# Designing a minibinder for a DUF1652 protein

A site that combines an exposed strand edge with a methionine-rich helix poses two chemical problems. The strand offers backbone hydrogen bonds that demand precise geometry, while the helix offers a flexible, greasy surface that needs covering. Here a 67-residue minibinder faces both on a DUF1652 domain-containing protein from the Pseudomonas syringae group.

Target sequence: MYSKSDIQRVLETAFLPSRCECVVAENESFSVKLLNPDSGDIQLYVTGMPLAELSTSRSIARLVLSLKEQRDLMGQMSLSMRRMA

Starting binder: QNRVIFAALAGVPPDQLPEYKRKAAELIKFLKEKGENPRLIRQYEKVYENFDEFMDSSEYRAMLEAA

The predicted pose of the binder on its target:
Amino acid sequence: MYSKSDIQRVLETAFLPSRCECVVAENESFSVKLLNPDSGDIQLYVTGMPLAELSTSRSIARLVLSLKEQRDLMGQMSLSMRRMA
Amino acid sequence: QNRVIFAALAGVPPDQLPEYKRKAAELIKFLKEKGENPRLIRQYEKVYENFDEFMDSSEYRAMLEAA
Repeated sequence: MYSKSDIQRVLETAFLPSRCECVVAENESFSVKLLNPDSGDIQLYVTGMPLAELSTSRSIARLVLSLKEQRDLMGQMSLSMRRMA
Repeated sequence: QNRVIFAALAGVPPDQLPEYKRKAAELIKFLKEKGENPRLIRQYEKVYENFDEFMDSSEYRAMLEAA
């Protein structure tokens, strides 16, 4: 099973230059914030992930891919909202 | 009780998320009316649901109180 610090290190590497802040809550759920390193703005926030589901390198790699997909989708959606106005 | 909540804030302050969510709902409605690609609409609906779930969370409430 991967530790919080192991998961955080993988996410920080995968999302450079963004900063990564990870927390394990009392209910053993995992949260991660990806932050703009200059402004401190939150680019992506995921919460409620059971830590047990992040037990293998494969599951962590799937998390990274999911986060990148969601980030890209959110950017696309935001541009579309501006154009609709 | 544990669920994955994706919330891409994209630099949106926590107190502006209700308006952002409302605009996202308007976009989804607009795209449905224009016959946009159903796969893209489904992807946007998942993003909207993630906002909805995040805005029910204690983490979001804490962010609002800190703001």

All structures and outcomes here are computed predictions, not laboratory measurements.

Initially, the binder's short strand pairs through I5 and A7 with target T47 and Y45. Its first two helices cover the target helix from L73 to M84, and its third lies by target K33, I42 and Y45. Each variant is built on the baseline, the best design so far, and compared with it.

## 1. V4->Y, V47->L, M63->L

Predicted affinity increases with these swaps, and the variant becomes the baseline. In the binder's opening loop, Y4 extends valine's contact with target M49 to G48 and P50. L47, in the second helix, meets the same target L73, M74 and M77 with a larger side chain, while L63 in the third adds target Y45 to I42. Binder Y20 and A24 also pick up target M77. Fuller nonpolar coverage is a plausible explanation, though no single swap can take the credit.

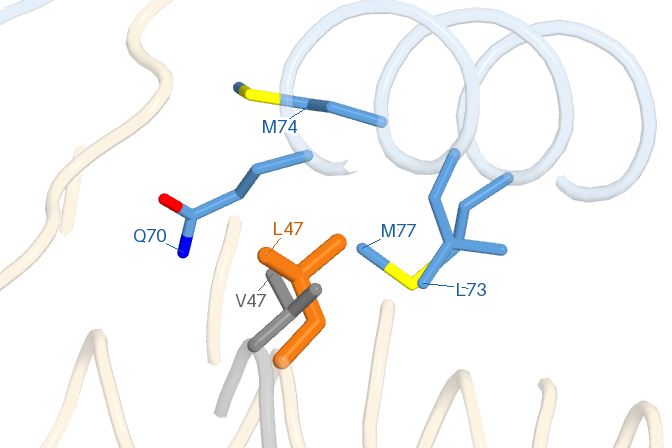
V47->L near target L73, M74 and M77, with the old side chain gray, the new one orange and target residues blue. Each close-up shows one of several predicted models, with close polar atoms joined by dashes; the text goes by what most predictions agree on, which may be fewer bonds.

## 2. A7->L, L9->V, K23->I, F54->W

This variant is expected to be a much weaker binder and is dropped. In the baseline, binder A7 and L9 form backbone hydrogen bonds with target Y45 and Q43, K23 rests on target M81, and F54 on target Y45. The variant cannot be placed reliably, so its contacts are unknown. Enlarging both 7 and 54 may crowd the area around target Y45.

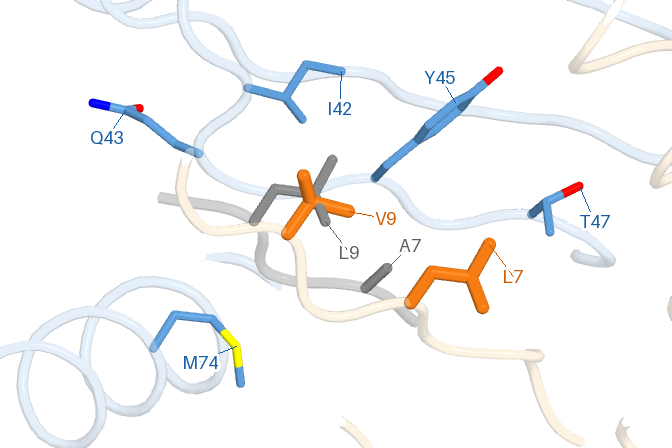
L9->V and A7->L, with target I42, Q43 and Y45.

## 3. N2->D, F6->V, L9->Y, F51->I

Predicted affinity is essentially unchanged, so the baseline stays. Binder F6 reaches target V46, L63, L67 and Q70, whereas valine keeps only V46. Y9 retains target I42 but loses the backbone bond to Q43, I51 trades target M74 for a glancing contact with M77, and position 2 is peripheral either way. Binder A10 and G11 lose backbone bonds too. The contacts do not explain why this thinner interface fares as well.

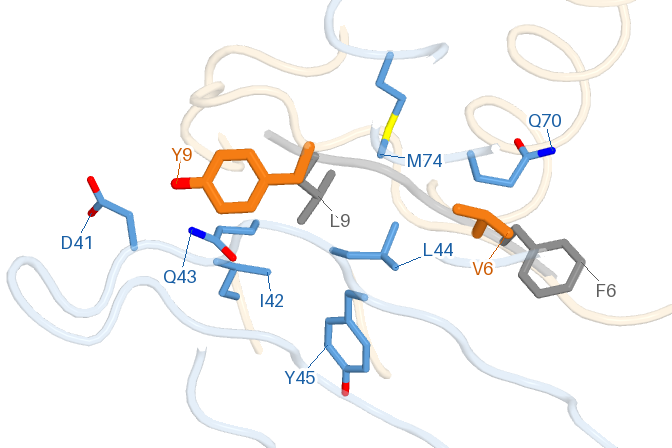
L9->Y and F6->V, with target residues D41 through Y45 and Q70.

## 4. F6->W, E26->W, L27->F, Y44->R

Predicted affinity decreases sharply, and nothing is carried forward. Baseline L27, in the first helix, nestles among target M77, S80, M81 and M84, while Y44 covers target L73 and M77 and E26 only grazes target M84. No dependable complex emerges for the variant. Larger rings at 6 and 27 may not fit, and arginine at 44 would put a charge against nonpolar surface.

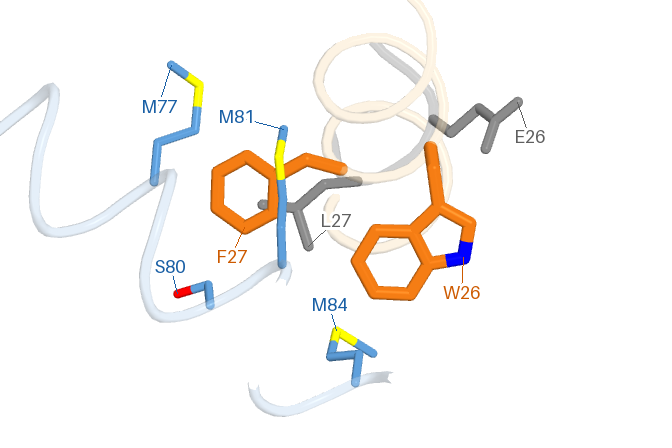
L27->F and E26->W beside target M77, S80, M81 and M84.

## 5. N2->H, A10->L, K23->V, L47->Y

The expected result is a far weaker binder, leaving the baseline in place. Binder L47 normally sits against target L73, M74 and M77, and A10 touches the same M74 while bonding to the backbone of target Q43. Tyrosine and leucine could overfill this shared space, but the variant's placement is too uncertain to confirm that.

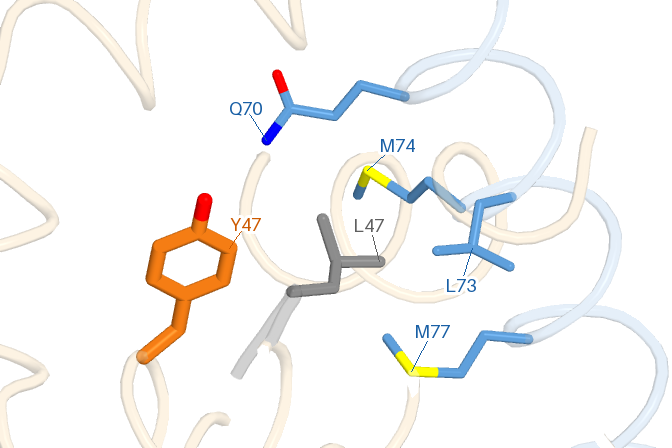
L47->Y near target L73, M74 and M77, with the variant superimposed on the baseline pose.

## 6. A10->Q, Y44->T, F51->Y, E59->Y

These swaps bring a large decrease in predicted affinity and are discarded. Binder A10 and F51 contact target M74 in the baseline, Y44 covers target L73 and M77, and E59 hydrogen-bonds to target T47. Without a trustworthy new structure, the cause is an inference: glutamine and tyrosine bring polar groups toward that M74, and threonine covers much less than a ring.

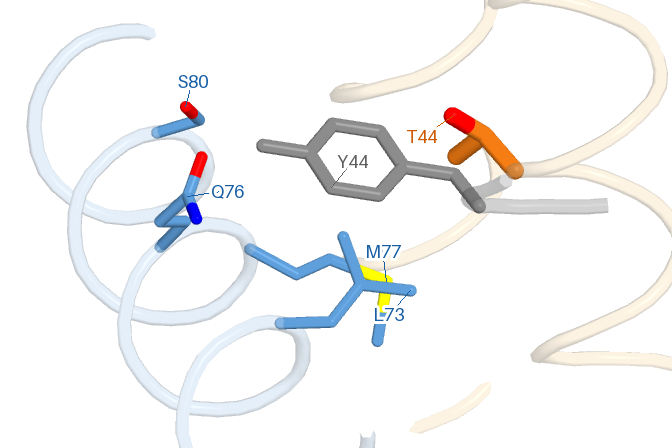
Y44->T near target L73, Q76 and M77, with the variant overlaid on the baseline pose.

## 7. F6->I, A8->P, A10->G, Y20->F

This combination is expected to be a stronger binder and takes over as the baseline. On the binder strand, I6 keeps target L67 and Q70 and exchanges V46 and L63 for L44. P8 adds target L44 and Q70 to alanine's contact with M74. G10 gives up target M74 but preserves the backbone bond to Q43. F20 stays on target M74, M77 and M81 without tyrosine's hydrogen bond to S78, so that bond looks dispensable here. Proline may stiffen the loop while glycine eases its turn, although their effects are not isolated.

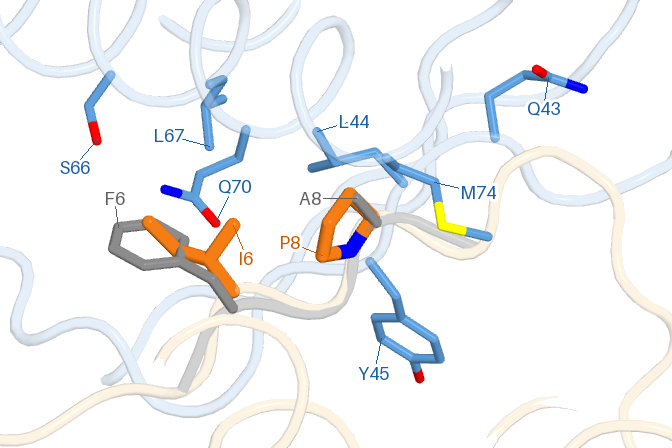
F6->I and A8->P, with target L44, L67, Q70 and M74.

## 8. I5->W, Q43->R, Y44->F, E59->D

Predicted affinity increases, and all four swaps enter the baseline. Binder R43 keeps glutamine's contact with target L73 and adds a salt bridge to E69. F44 covers target L73, Q76 and M77 as tyrosine does, suggesting that the ring is what matters. W5 preserves the backbone bond to target T47, and D59 gains a hydrogen bond to that threonine. The added polar contacts may help, as may removing a hydroxyl from a greasy patch.

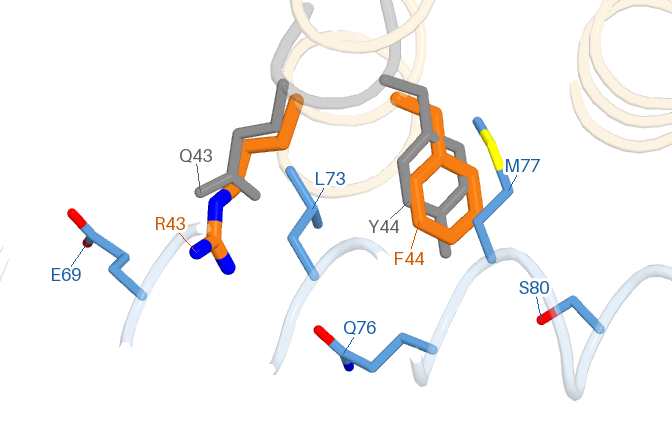
Y44->F and Q43->R beside target E69, L73, Q76 and M77.

## 9. A7->P, L9->F, I28->V, D59->E

A steep decrease in predicted affinity rules this variant out. Binder position 7 loses its backbone bond to target Y45 and contacts M74 instead, while F9 leaves target I42 and Q43 for M74, G75 and S78. The hydrogen bonds from binder 5 and 59 to target T47 also disappear. Proline has no amide hydrogen to donate, which makes it a reasonable suspect for the broken strand pairing.

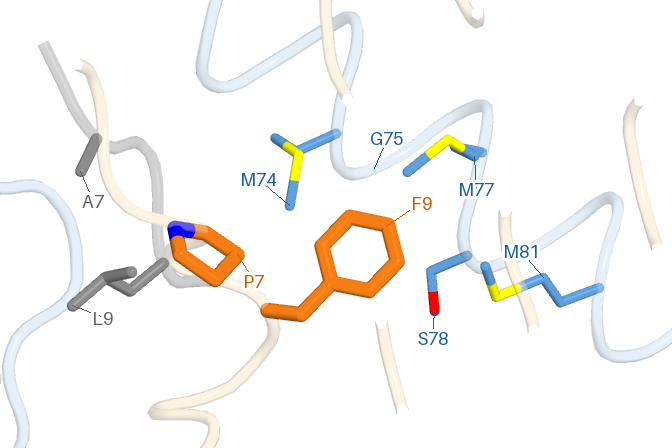
L9->F and A7->P near target M74, G75 and S78, with the old binder superimposed on the new pose.

## 10. L9->W, F30->W, F44->Y, L47->M

The variant is expected to bind far more weakly, so the baseline holds. The binder shifts: W9 leaves target I42 and Q43 for G75, and W5 and A7 lose their backbone bonds to target T47 and Y45. W30 and M47 keep their predecessors' partners, and Y44 even gains hydrogen bonds to target S80 and the backbone of Q76 and M77. Gains along the helix apparently cannot make up for an unpaired strand.

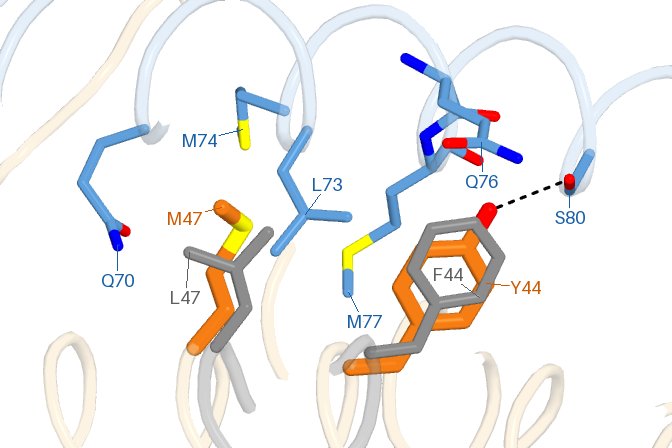
F44->Y and L47->M, with target L73, M74, Q76, M77 and S80.

## 11. A7->T, P8->I, L9->E, F51->Y

Here predicted affinity decreases greatly, and the swaps are set aside. Baseline P8 lies against target Q70 and M74, F51 against that same methionine, and L9 against target I42. The variant's binding mode is unresolved. Possible costs include losing proline's constraint just after the paired strand and placing a carboxylate beside the target's isoleucine.

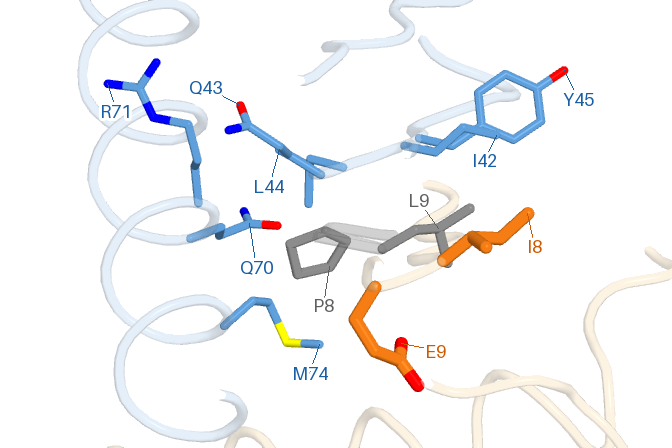
L9->E and P8->I near target I42, Q43, Q70 and M74.

## 12. R3->E, L27->Y, I28->F, D59->I

A much weaker binder is predicted, and the baseline is unchanged. Binder R3 and I28 only brush the target beforehand, whereas L27 sits among target M77, S80, M81 and M84 and D59 hydrogen-bonds to target T47. The new contacts cannot be assigned. Isoleucine's side chain cannot make that bond, and a ring at 27 may be too bulky, as suspected in variant 4.

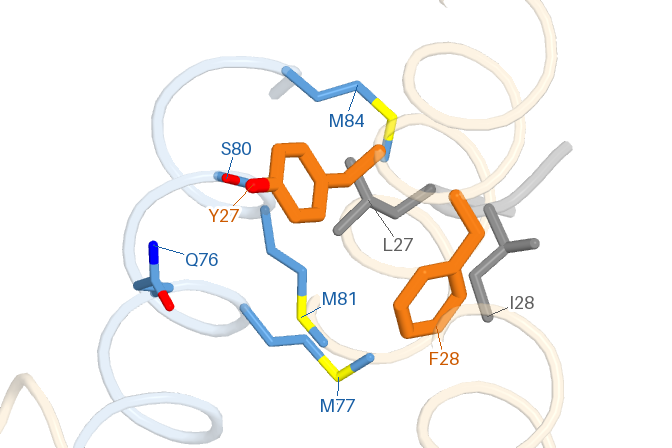
L27->Y and I28->F near target M77, S80, M81 and M84, with the variant overlaid on the baseline pose.

## 13. Y4->L, A7->M, G10->N, L47->E

Predicted affinity decreases by a wide margin, so none of these is kept. In the baseline, Y4 covers target G48 and M49, A7 and G10 bond to the target strand, and L47 meets target L73, M74 and M77. The variant has no convincing placement. Burying glutamate in that hydrophobic cluster would probably be costly, though the other swaps may contribute.

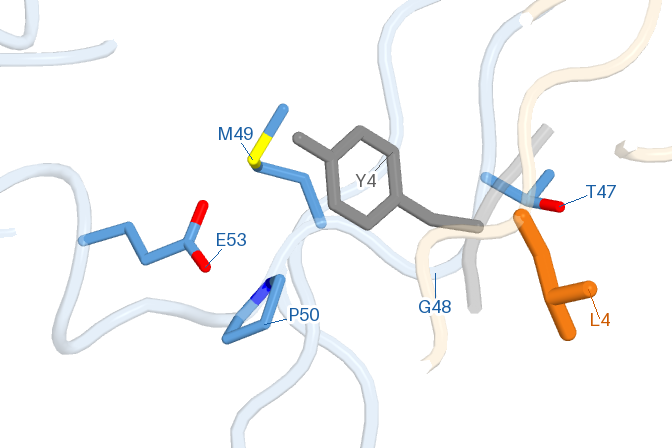
Y4->L beside target G48, M49 and P50.

## 14. R3->H, I6->V, P8->I, F51->S

This set is expected to give a far weaker binder and is not adopted. Baseline I6 reaches target V46, L67 and Q70, while P8 and F51 share target M74. The new arrangement is uncertain. Since variant 3 tolerates valine at 6 and isoleucine at 51, suspicion falls more on losing the proline or on placing a small, polar serine at 51.

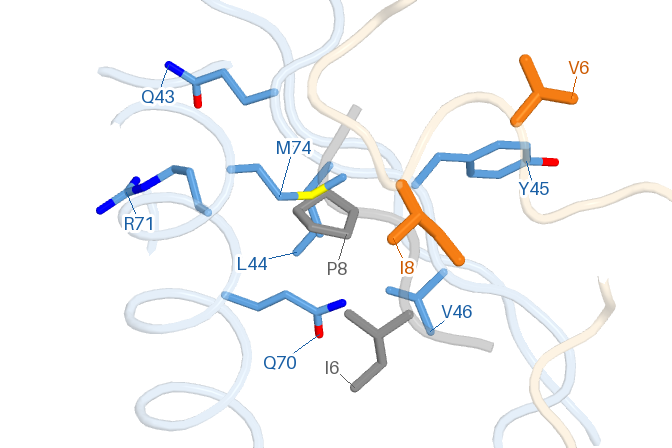
P8->I and I6->V, with target L44, V46, Q70 and M74.

## 15. A7->V, K23->R, A25->G, Y48->R

Predicted affinity increases, making this the new baseline. Binder V7 keeps alanine's backbone bond to target Y45, and R23 lies on target M81 as lysine does. Helix positions 25 and 48 make no lasting target contact before or after, so the contacts do not explain the gain. Valine's preference for strands might help, although similarly branched threonine appears in a much poorer combination in variant 11.

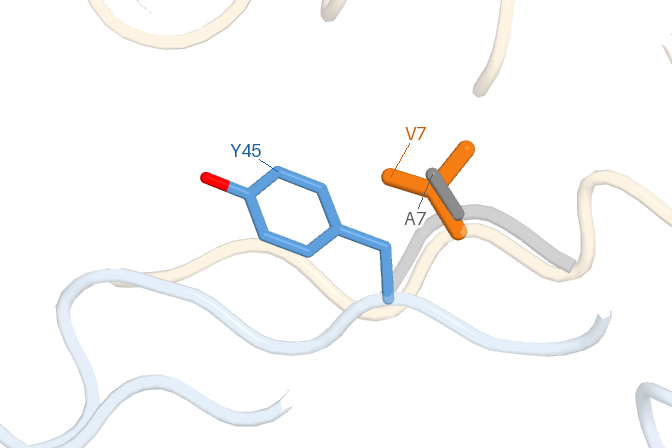
A7->V beside target Y45.

## 16. V7->S, L9->Y, F20->V, R23->E

Predicted affinity decreases strongly, and the swaps are rejected. Baseline V7 and L9 pair with the target strand, F20 spans target M74, M77 and M81, and R23 also meets that M81. No reliable geometry is available for the variant. Serine may weaken the strand and valine at 20 may leave the methionines uncovered; tyrosine at 9 is less suspect, given variant 3.

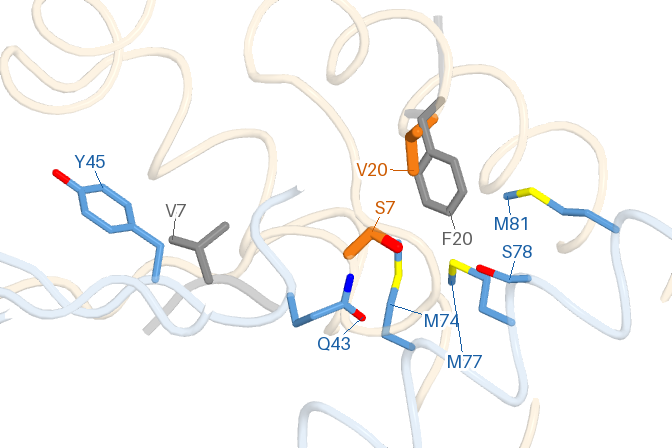
V7->S and F20->V near target Y45, M74, M77 and M81, with the variant superimposed on the baseline pose.

## The final design

The best design is variant 15, which accumulates the swaps of variants 1, 7, 8 and 15 and is expected to be a much stronger binder than the start.

Final sequence: QNRYWIVPLGGVPPDQLPEFKRRAGELIKFLKEKGENPRLIRRFEKLRENFDEFMDSSDYRALLEAA

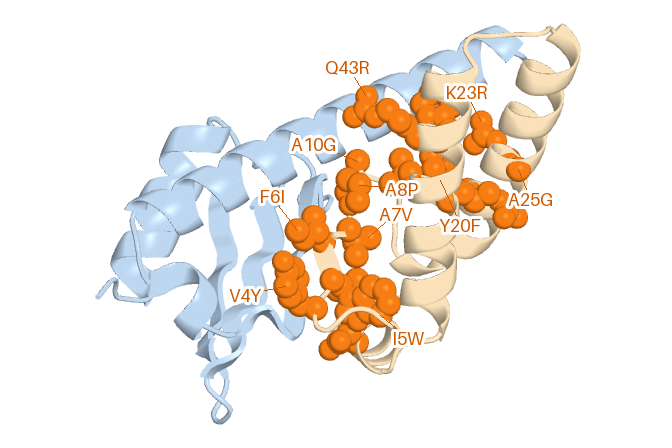
The final complex, with the target pale blue, the binder pale orange and side chains that differ from the start as orange spheres.

## What this target wants

The predictions favor continuous backbone pairing, with binder W5 on target T47, V7 on Y45, L9 and G10 on Q43, and G11 on I42. The preferred segment has isoleucine at 6, valine at 7, proline at 8, leucine at 9 and a tiny residue at 10. Around it, binder Y4 covers target G48 and M49, F54 and L63 cover target Y45, and an acidic residue at 59 sits by target T47.

Against the target's L73, M74, M77, M81 and M84, the predictions favor hydrophobic side chains of matching size: phenylalanine at binder 20, 30, 44 and 51, and leucine at 27 and 47. Arginine suits flanking positions 23 and 43, though the salt bridge to target E69 does not persist in the final model.

Because swaps always come in groups, the warnings are tentative. The predictions disfavor proline at 7, replacing proline at 8, larger residues at 10, rings at 27, charges at 44 or 47 and polar groups at 51. They argue most clearly against gaining helix contacts at the expense of strand pairing.